Engineer: The target is a DUF2007 domain-containing protein from Bacteroidota, with this sequence: MENENWVKVFSSNQEYLVEITKSILQDEDIDAVIINKKDSAYLFGECELYVEKENALVALNLISKIESE

The starting nanobody, numbered sequentially along its chain, is: QVQLVESGGGSVQAGGSLRLSCAASGSDLRKYNFGWFRQAPGKEREGVAALQAVLGSTYYANSVKGRFTVSLDNAKNTVYLQMNSLKPEDTALYYCAARRFGLKITINPEKYSYWGQGTQVTVSA

Computed backbone of the complex, before any changes:
């Protein structure tokens, strides 16, 4: 995955929430990938969700609605 | 998109119980929050109960707390409303509704996008 073309739009220590958020974005035809940074070292970090830069604004808008509504 | 069909309405004497069913199809239920709403003749539609499918959180209108229970059976793609200790003022057309998953739970009908056709509940004195 090319980090320069992909941006983090969501993170949570609750993996299921990241998985559902990814699924919602994919319903809107937004490719998204999960990078799980939680379980590799002593339970630090979070589960992170990335989208391509061109989709970032739309993804953030959808995620904002999930968080506020 | 999700489609909703209610069933289980009917007539019952005060103090009785009914269980309403809301069969959901066409989408993954975990992407939605669900609500039950009701409308009596001459009144505005009001929220009764809500459930977040993925988190399992619930919320109830004060008028039904302790008497009604909302639940989900994922295997059957069905949301239930168990109504106990029914009163004549519970008489109404009951609707199942859904909205896109969100972290806040609400029984405000204006927040819901998908609606069933309703099932009648009549509670006689």
């Amino acid at each position: 995955m090319e980090n320069e073309n992909w941006v983090k739009v969501f993170s949570s220590n609750q993996e299921y929430l990241v998985e559902i958020t990814k699924s919602i974005l994919q319903d809107e035809d937004i490719d998204a990938v999960i990078i799980n940074k939680k379980d590799s070292a002593y339970l630090f970090g979070e589960c992170e969700l990335y989208v391509e830069k061109e989709n970032a604004l739309v993804a953030l808008n959808l995620i904002s609605k999930i968080e506020s509504e | 998109q999700v489609q909703l069909v209610e069933s289980g309405g009917g007539s019952v004497q005060a103090g009785g119980s009914l269980r309403l069913s809301c069969a959901a199809s066409g989408s993954d239920l975990r992407k939605y929050n669900f609500g039950w709403f009701r409308q009596a003749p001459g009144k505005e539609r009001e929220g009764v109960a809500a459930l977040q499918a993925v988190l399992g959180s619930t919320y109830y209108a004060n008028s039904v707390k302790g008497r009604f229970t909302v639940s989900l059976d994922n295997a059957k793609n069905t949301v239930y409303l168990q109504m106990n200790s029914l009163k004549p003022e519970d008489t109404a057309l009951y609707y199942c509704a859904a909205r896109r998953f969100g972290l806040k739970i609400t029984i405000n009908p204006e927040k819901y996008s998908y609606w069933g056709q309703g099932t009648q509940v009549t509670v006689s004195a």

Analyst: Every structure and every change in binding described here is a computational prediction, and none is a measurement.

Engineer: What does R99K, in the binder's CDR3, do?

Analyst: The mutant is predicted to bind more tightly and becomes the parent sequence. The starting design cannot be placed on the target with confidence, whereas this one can, with K99 just grazing target E69. Lysine keeps the positive charge on a less bulky end group, which may help the loop settle, but so faint a contact does not explain the gain by itself.

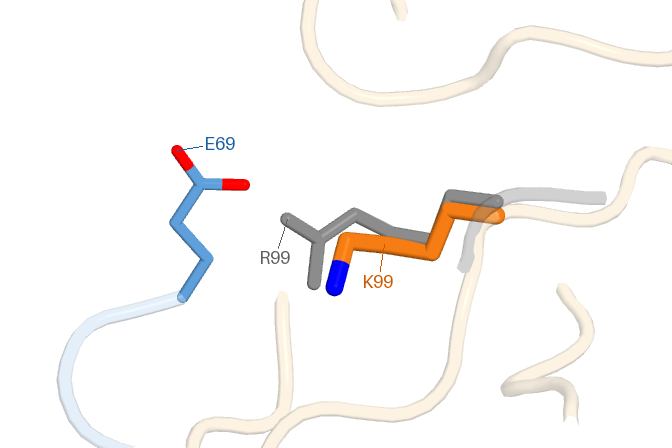
R99K is shown beside target E69, with the old side chain in gray, the new one in orange and the target in blue. Here and below, any dashes link polar atoms that lie close in one sampled model; the text counts only contacts that most of the models share.

Engineer: What about L103F, further along CDR3?

Analyst: Predicted affinity is about the same, so leucine stays. L103 rests against target L17 and E67, and its backbone hydrogen-bonds to the backbone of target I66 and E69. Phenylalanine keeps all of this and adds packing against I66, but binder L55 loses its contact with target Y16. The site seems to accept either hydrophobic side chain, and the gain and loss may cancel.

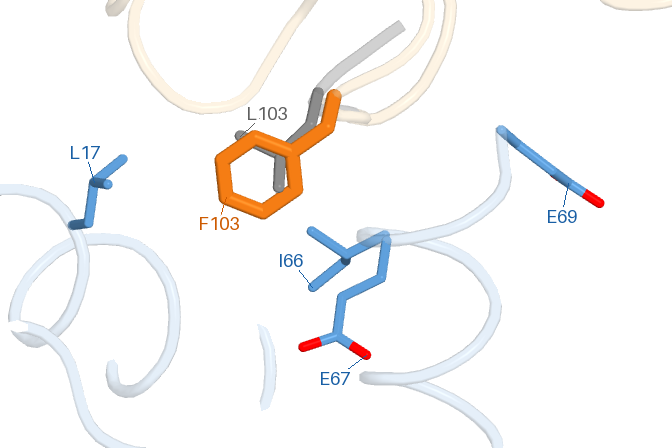
L103F is shown with target L17, I66, E67 and E69.

Engineer: And G102A, next door?

Analyst: The modelled interface deteriorates. G102 only brushes target I66 and E69, yet with alanine there the binder no longer has a reliable placement. Glycine fits tight spaces and allows backbone angles that other residues disfavor, so even an added methyl group could disturb the loop.

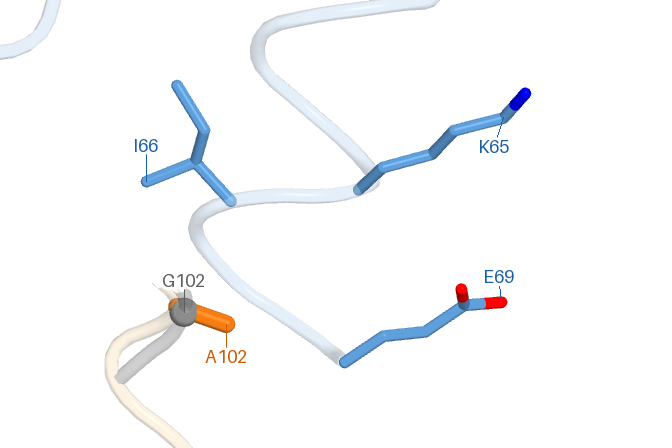
G102A is shown with target K65, I66 and E69.

Engineer: How does G102D fare?

Analyst: Predicted affinity falls sharply. Glycine's light contact with target I66 and E69 gives way to a complex too uncertain to interpret. Besides restricting the backbone, aspartate would bring a negative charge near the target's acidic E67 and E69, which may add to the cost.

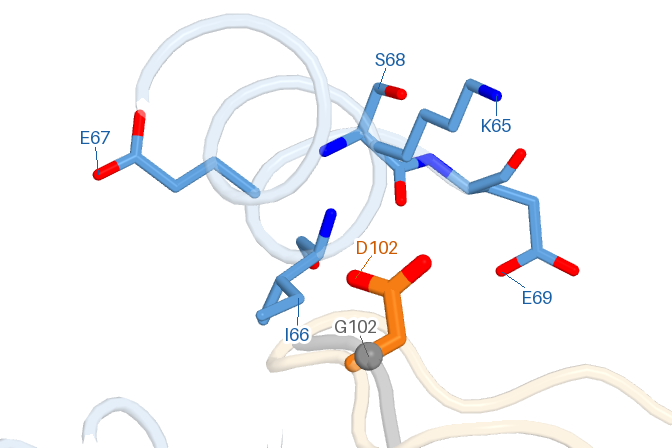
G102D is shown with target residues K65 through E69.

Engineer: What happens with K104V, also in CDR3?

Analyst: The modelled interface is essentially unchanged, and the parent sequence keeps lysine. Both residues lie against target S68 and E69, and both form a backbone-to-backbone hydrogen bond with E69. Since removing the positive charge makes little difference, this position probably contributes more through its main chain than through attraction to the nearby glutamates.

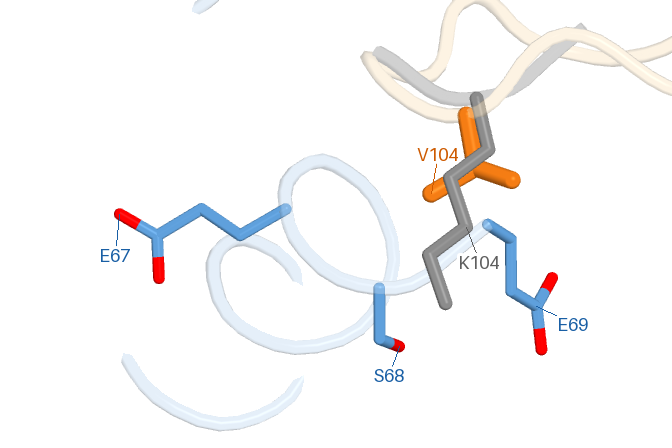
K104V is shown with target E67, S68 and E69.

Engineer: What does a positive charge do at position 102, with G102R?

Analyst: This mutant is predicted to bind far more weakly. Where glycine sits lightly beside target I66 and E69, arginine leaves the binder without a dependable position. Opposite charges both do badly here, which suggests that space or backbone shape matters more than the sign of the charge.

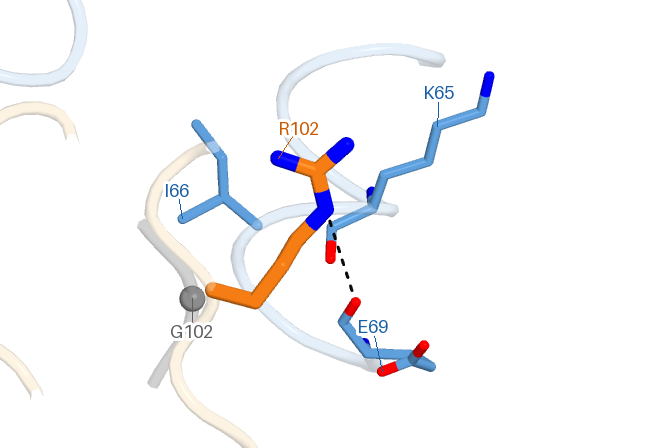
G102R is shown with target K65, I66 and E69.

Engineer: And F101W, one residue earlier in the loop?

Analyst: The modelled interface deteriorates severely. F101 lies on a hydrophobic patch formed by L17, I20 and I66 of the target's helices, and with tryptophan no credible arrangement emerges. The larger fused ring is probably too bulky to fit while the rest of CDR3 stays in place.

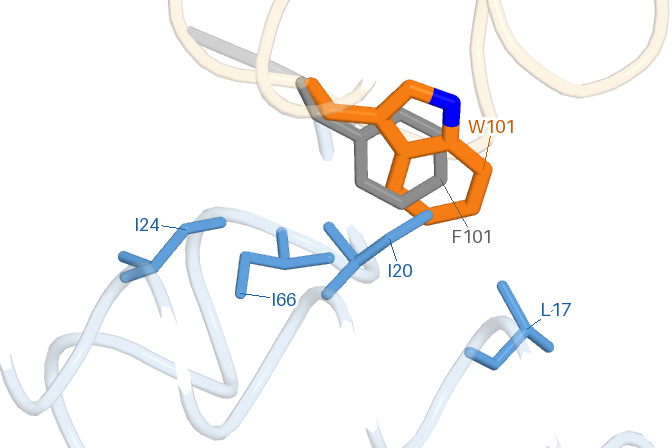
F101W is shown with target L17, I20, I24 and I66.

Engineer: What about F101L?

Analyst: Predicted affinity rises, and the substitution joins R99K in the parent sequence. Leucine keeps phenylalanine's contact with target I66, gives up L17 and I20, and reaches I24. Other loops adjust too: binder K31 now meets target I24, binder V54 meets target L17, and binder L55 moves from target Y16 to Q14. A smaller side chain that is still hydrophobic may let CDR1 and CDR2 seat better on the helical surface.

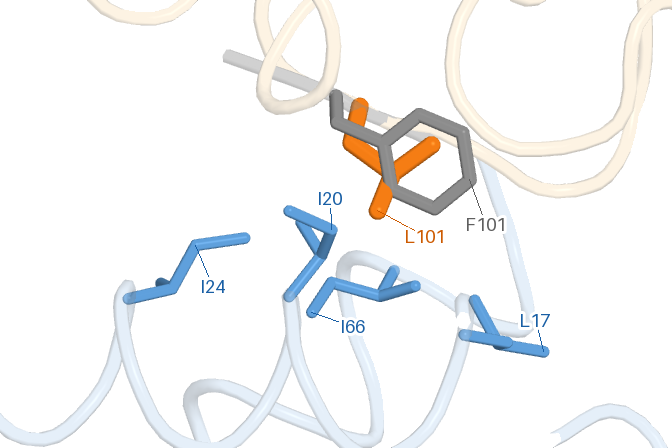
F101L is shown with target L17, I20, I24 and I66.

Engineer: In CDR2, what is the effect of L55S?

Analyst: The mutant is predicted to bind more weakly, so leucine is retained. L55 leans on target Q14, whereas serine only skims target Y16. Binder K99 gains a hydrogen bond to the backbone of target E69, but that apparently does not make up for the packing lost with a short, polar side chain.

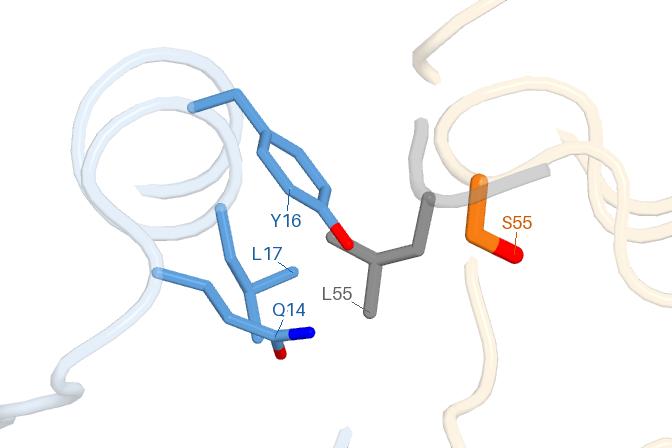
L55S is shown with target Q14, Y16 and L17.

Engineer: Back in CDR3, how does L101I compare?

Analyst: Predicted affinity falls steeply. Leucine spans target I24 and I66, while isoleucine retains only I66. The residues are alike in size and hydrophobicity, so shape is the likely cause. Isoleucine branches right next to the backbone, which changes where its tip can reach and may also constrain the loop.

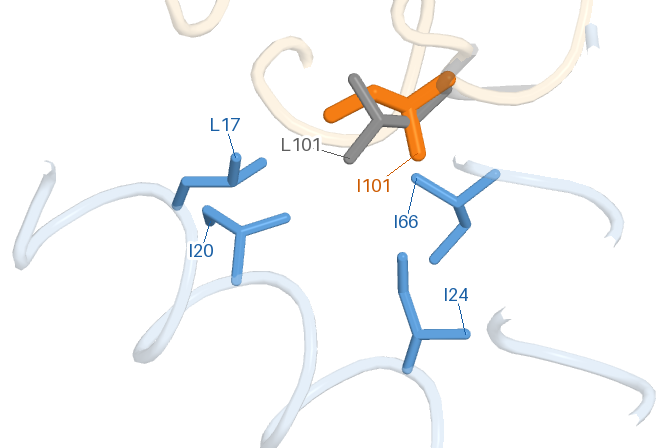
L101I is shown with target L17, I20, I24 and I66.

Engineer: What does V54Y do in CDR2?

Analyst: The modelled interface deteriorates greatly. V54 nestles among target Y16, L17 and I20, and the tyrosine mutant cannot be positioned with any certainty. A compact hydrophobic side chain appears to suit this stretch of helix, where a long aromatic one may push the partners apart.

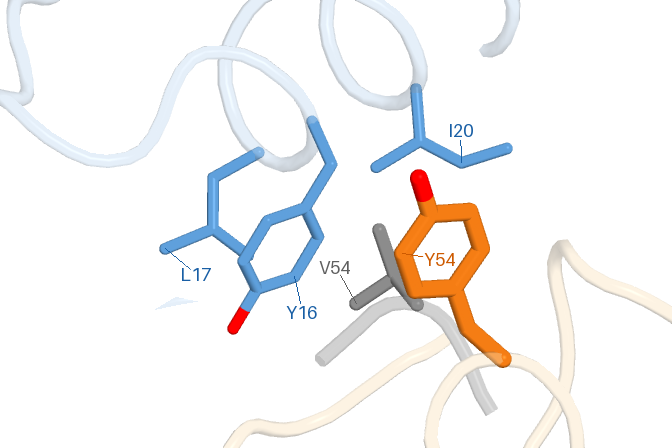
V54Y is shown with target Y16, L17 and I20.

Engineer: And V54P at the same position?

Analyst: It too is predicted to bind much more weakly, so valine stays. Valine's fit against target Y16, L17 and I20 is replaced by an ill-defined complex. Proline is close to valine in size, but it locks the backbone and lacks an amide hydrogen. The position therefore seems to need a suitable loop shape as well as a compact side chain.

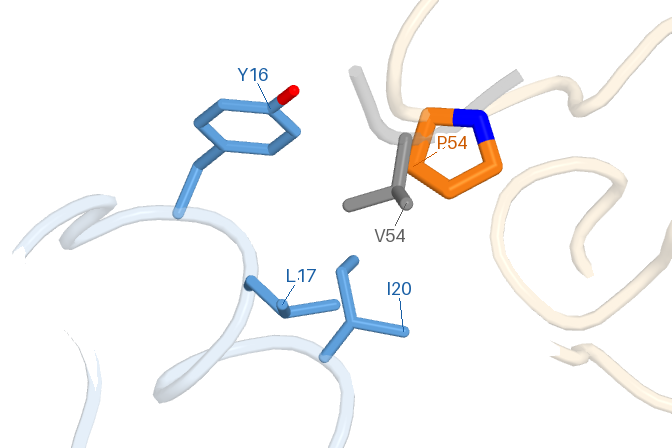
V54P is shown with target Y16, L17 and I20.

Engineer: In CDR1, what comes of R30M?

Analyst: The modelled interface improves, and the parent sequence now carries R30M+R99K+F101L. Arginine lies against target I20, and methionine keeps that contact while adding target Y16. A flexible, uncharged side chain plausibly suits these aromatic and aliphatic neighbors better, since it can cover them without drawing a charge away from water.

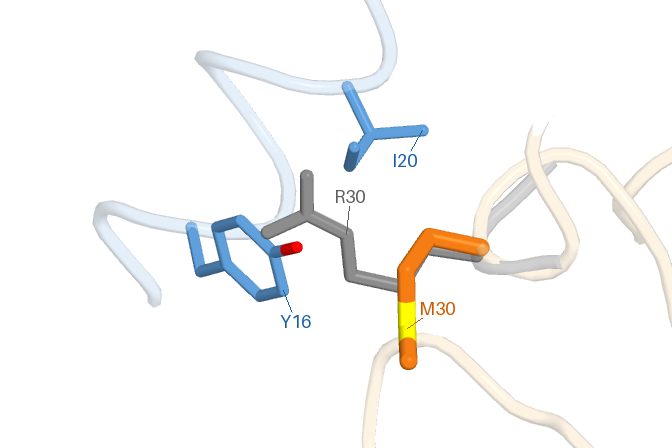
R30M is shown with target Y16 and I20.

Engineer: What about the adjacent substitution, L29I?

Analyst: Predicted affinity holds about level, and the substitution is not kept. Neither leucine nor isoleucine makes a lasting contact with the target from this position. Elsewhere, binder K104 gains a hydrogen bond to the backbone of target S68, with no evident benefit.

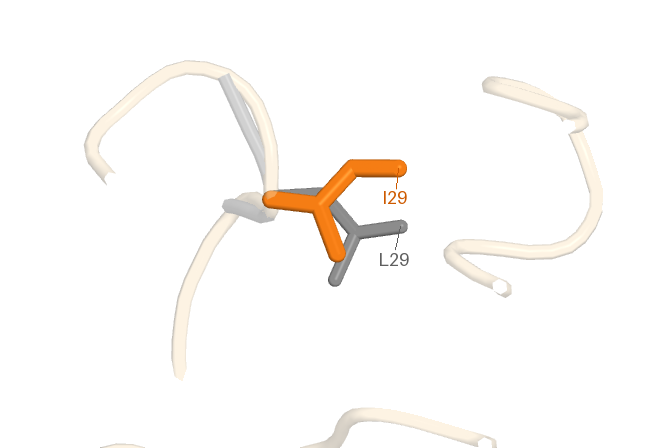
L29I is shown with no target residue near enough to be drawn.

Engineer: How does G102D behave in the present parent sequence?

Analyst: Once again, the mutant is predicted to bind far more weakly. G102 still makes only glancing contact with target I66 and E69, and aspartate again leaves the binder's placement unresolved. Having M30 and L101 in the binder does not make this substitution tolerable.

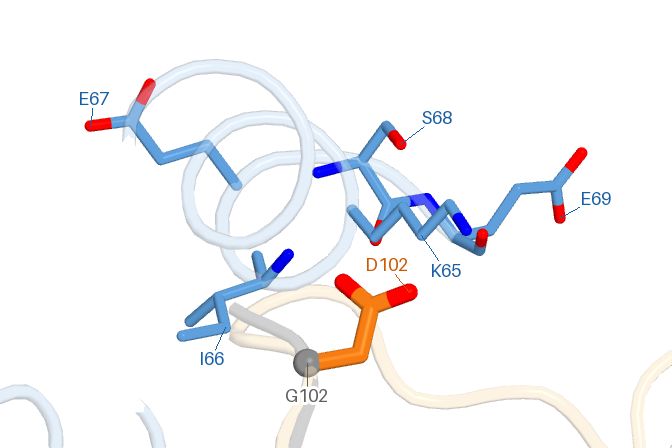
G102D is shown with the target stretch from K65 to E69.

Engineer: And an uncharged ring there, G102F?

Analyst: Predicted affinity falls a long way. Phenylalanine yields no trustworthy complex in place of glycine's slight contact with target I66 and E69. Although I66 offers a hydrophobic partner, the ring does badly just as the charged residues do, which again points to limited room or a backbone requirement.

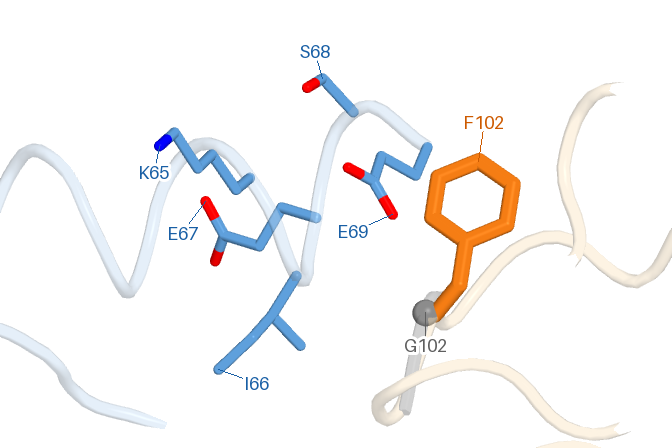
G102F is shown with target residues K65 through E69.

Engineer: What does G102T do?

Analyst: The modelled interface deteriorates, so glycine remains. Threonine presses against target S68 and E69, where glycine only grazes I66 and E69, and binder T106 gains packing and a hydrogen bond with target E69. However, binder L103 and K104 both lose their backbone hydrogen bonds to E69. The new contacts seem to be worth less than the main-chain pairing they displace, and glycine's role may be to permit that pairing.

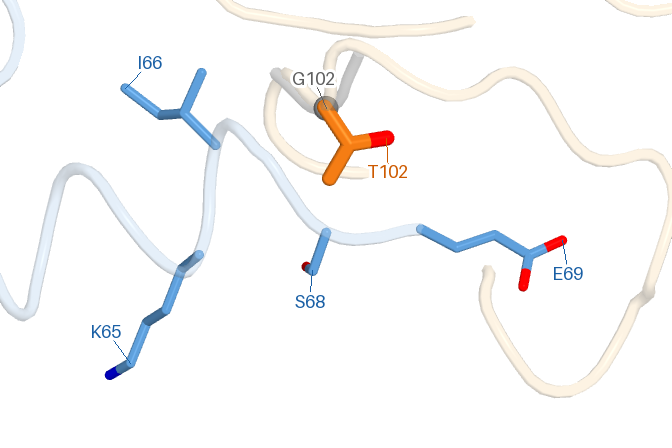
G102T is shown with target K65, I66, S68 and E69.

Engineer: Which design comes out best overall?

Analyst: R30M+R99K+F101L, which is predicted to bind far more tightly than the starting nanobody, although confidence in its modelled interface is only moderate. Its sequence is: QVQLVESGGGSVQAGGSLRLSCAASGSDLMKYNFGWFRQAPGKEREGVAALQAVLGSTYYANSVKGRFTVSLDNAKNTVYLQMNSLKPEDTALYYCAAKRLGLKITINPEKYSYWGQGTQVTVSA

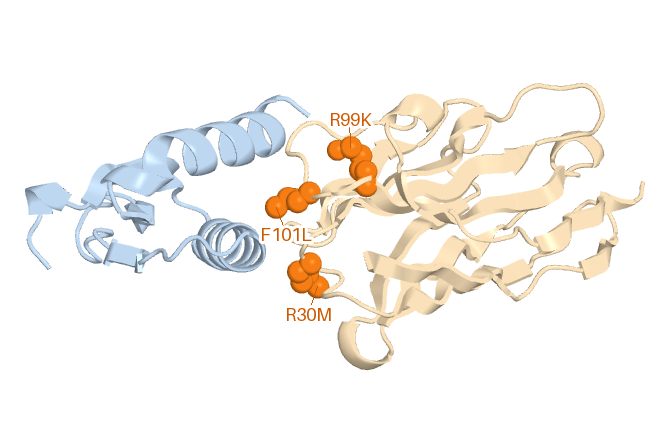
The whole final complex is shown with the target in pale blue, the binder in pale orange and the side chains that differ from the start as orange spheres.

Engineer: So what does this target want from a binder?

Analyst: The predictions favor hydrophobic side chains of modest size and particular shape against the target's helices. Binder M30 covers target Y16 and I20, binder V54 fits among target Y16, L17 and I20, and binder L101 bridges target I24 and I66. Alongside them, binder L55 rests on target Q14. Binder K31 lies against target S23 and I24, with a hydrogen bond to S23 and a salt bridge to D27, though no substitution tests its importance. Lysine is favored over arginine at binder position 99, for reasons the contacts leave unclear.

The predictions also favor main-chain pairing between CDR3 and the end of the target chain, with binder L103 bonding to target I66 and E69, and binder K104 to E69. The side chains there have some latitude, since phenylalanine serves about as well at 103 and valine at 104, but glycine at 102 outperforms every replacement tried. The binder changes to avoid are a side chain at 102, tryptophan or isoleucine at 101, tyrosine or proline at 54, and shortening 55 to serine.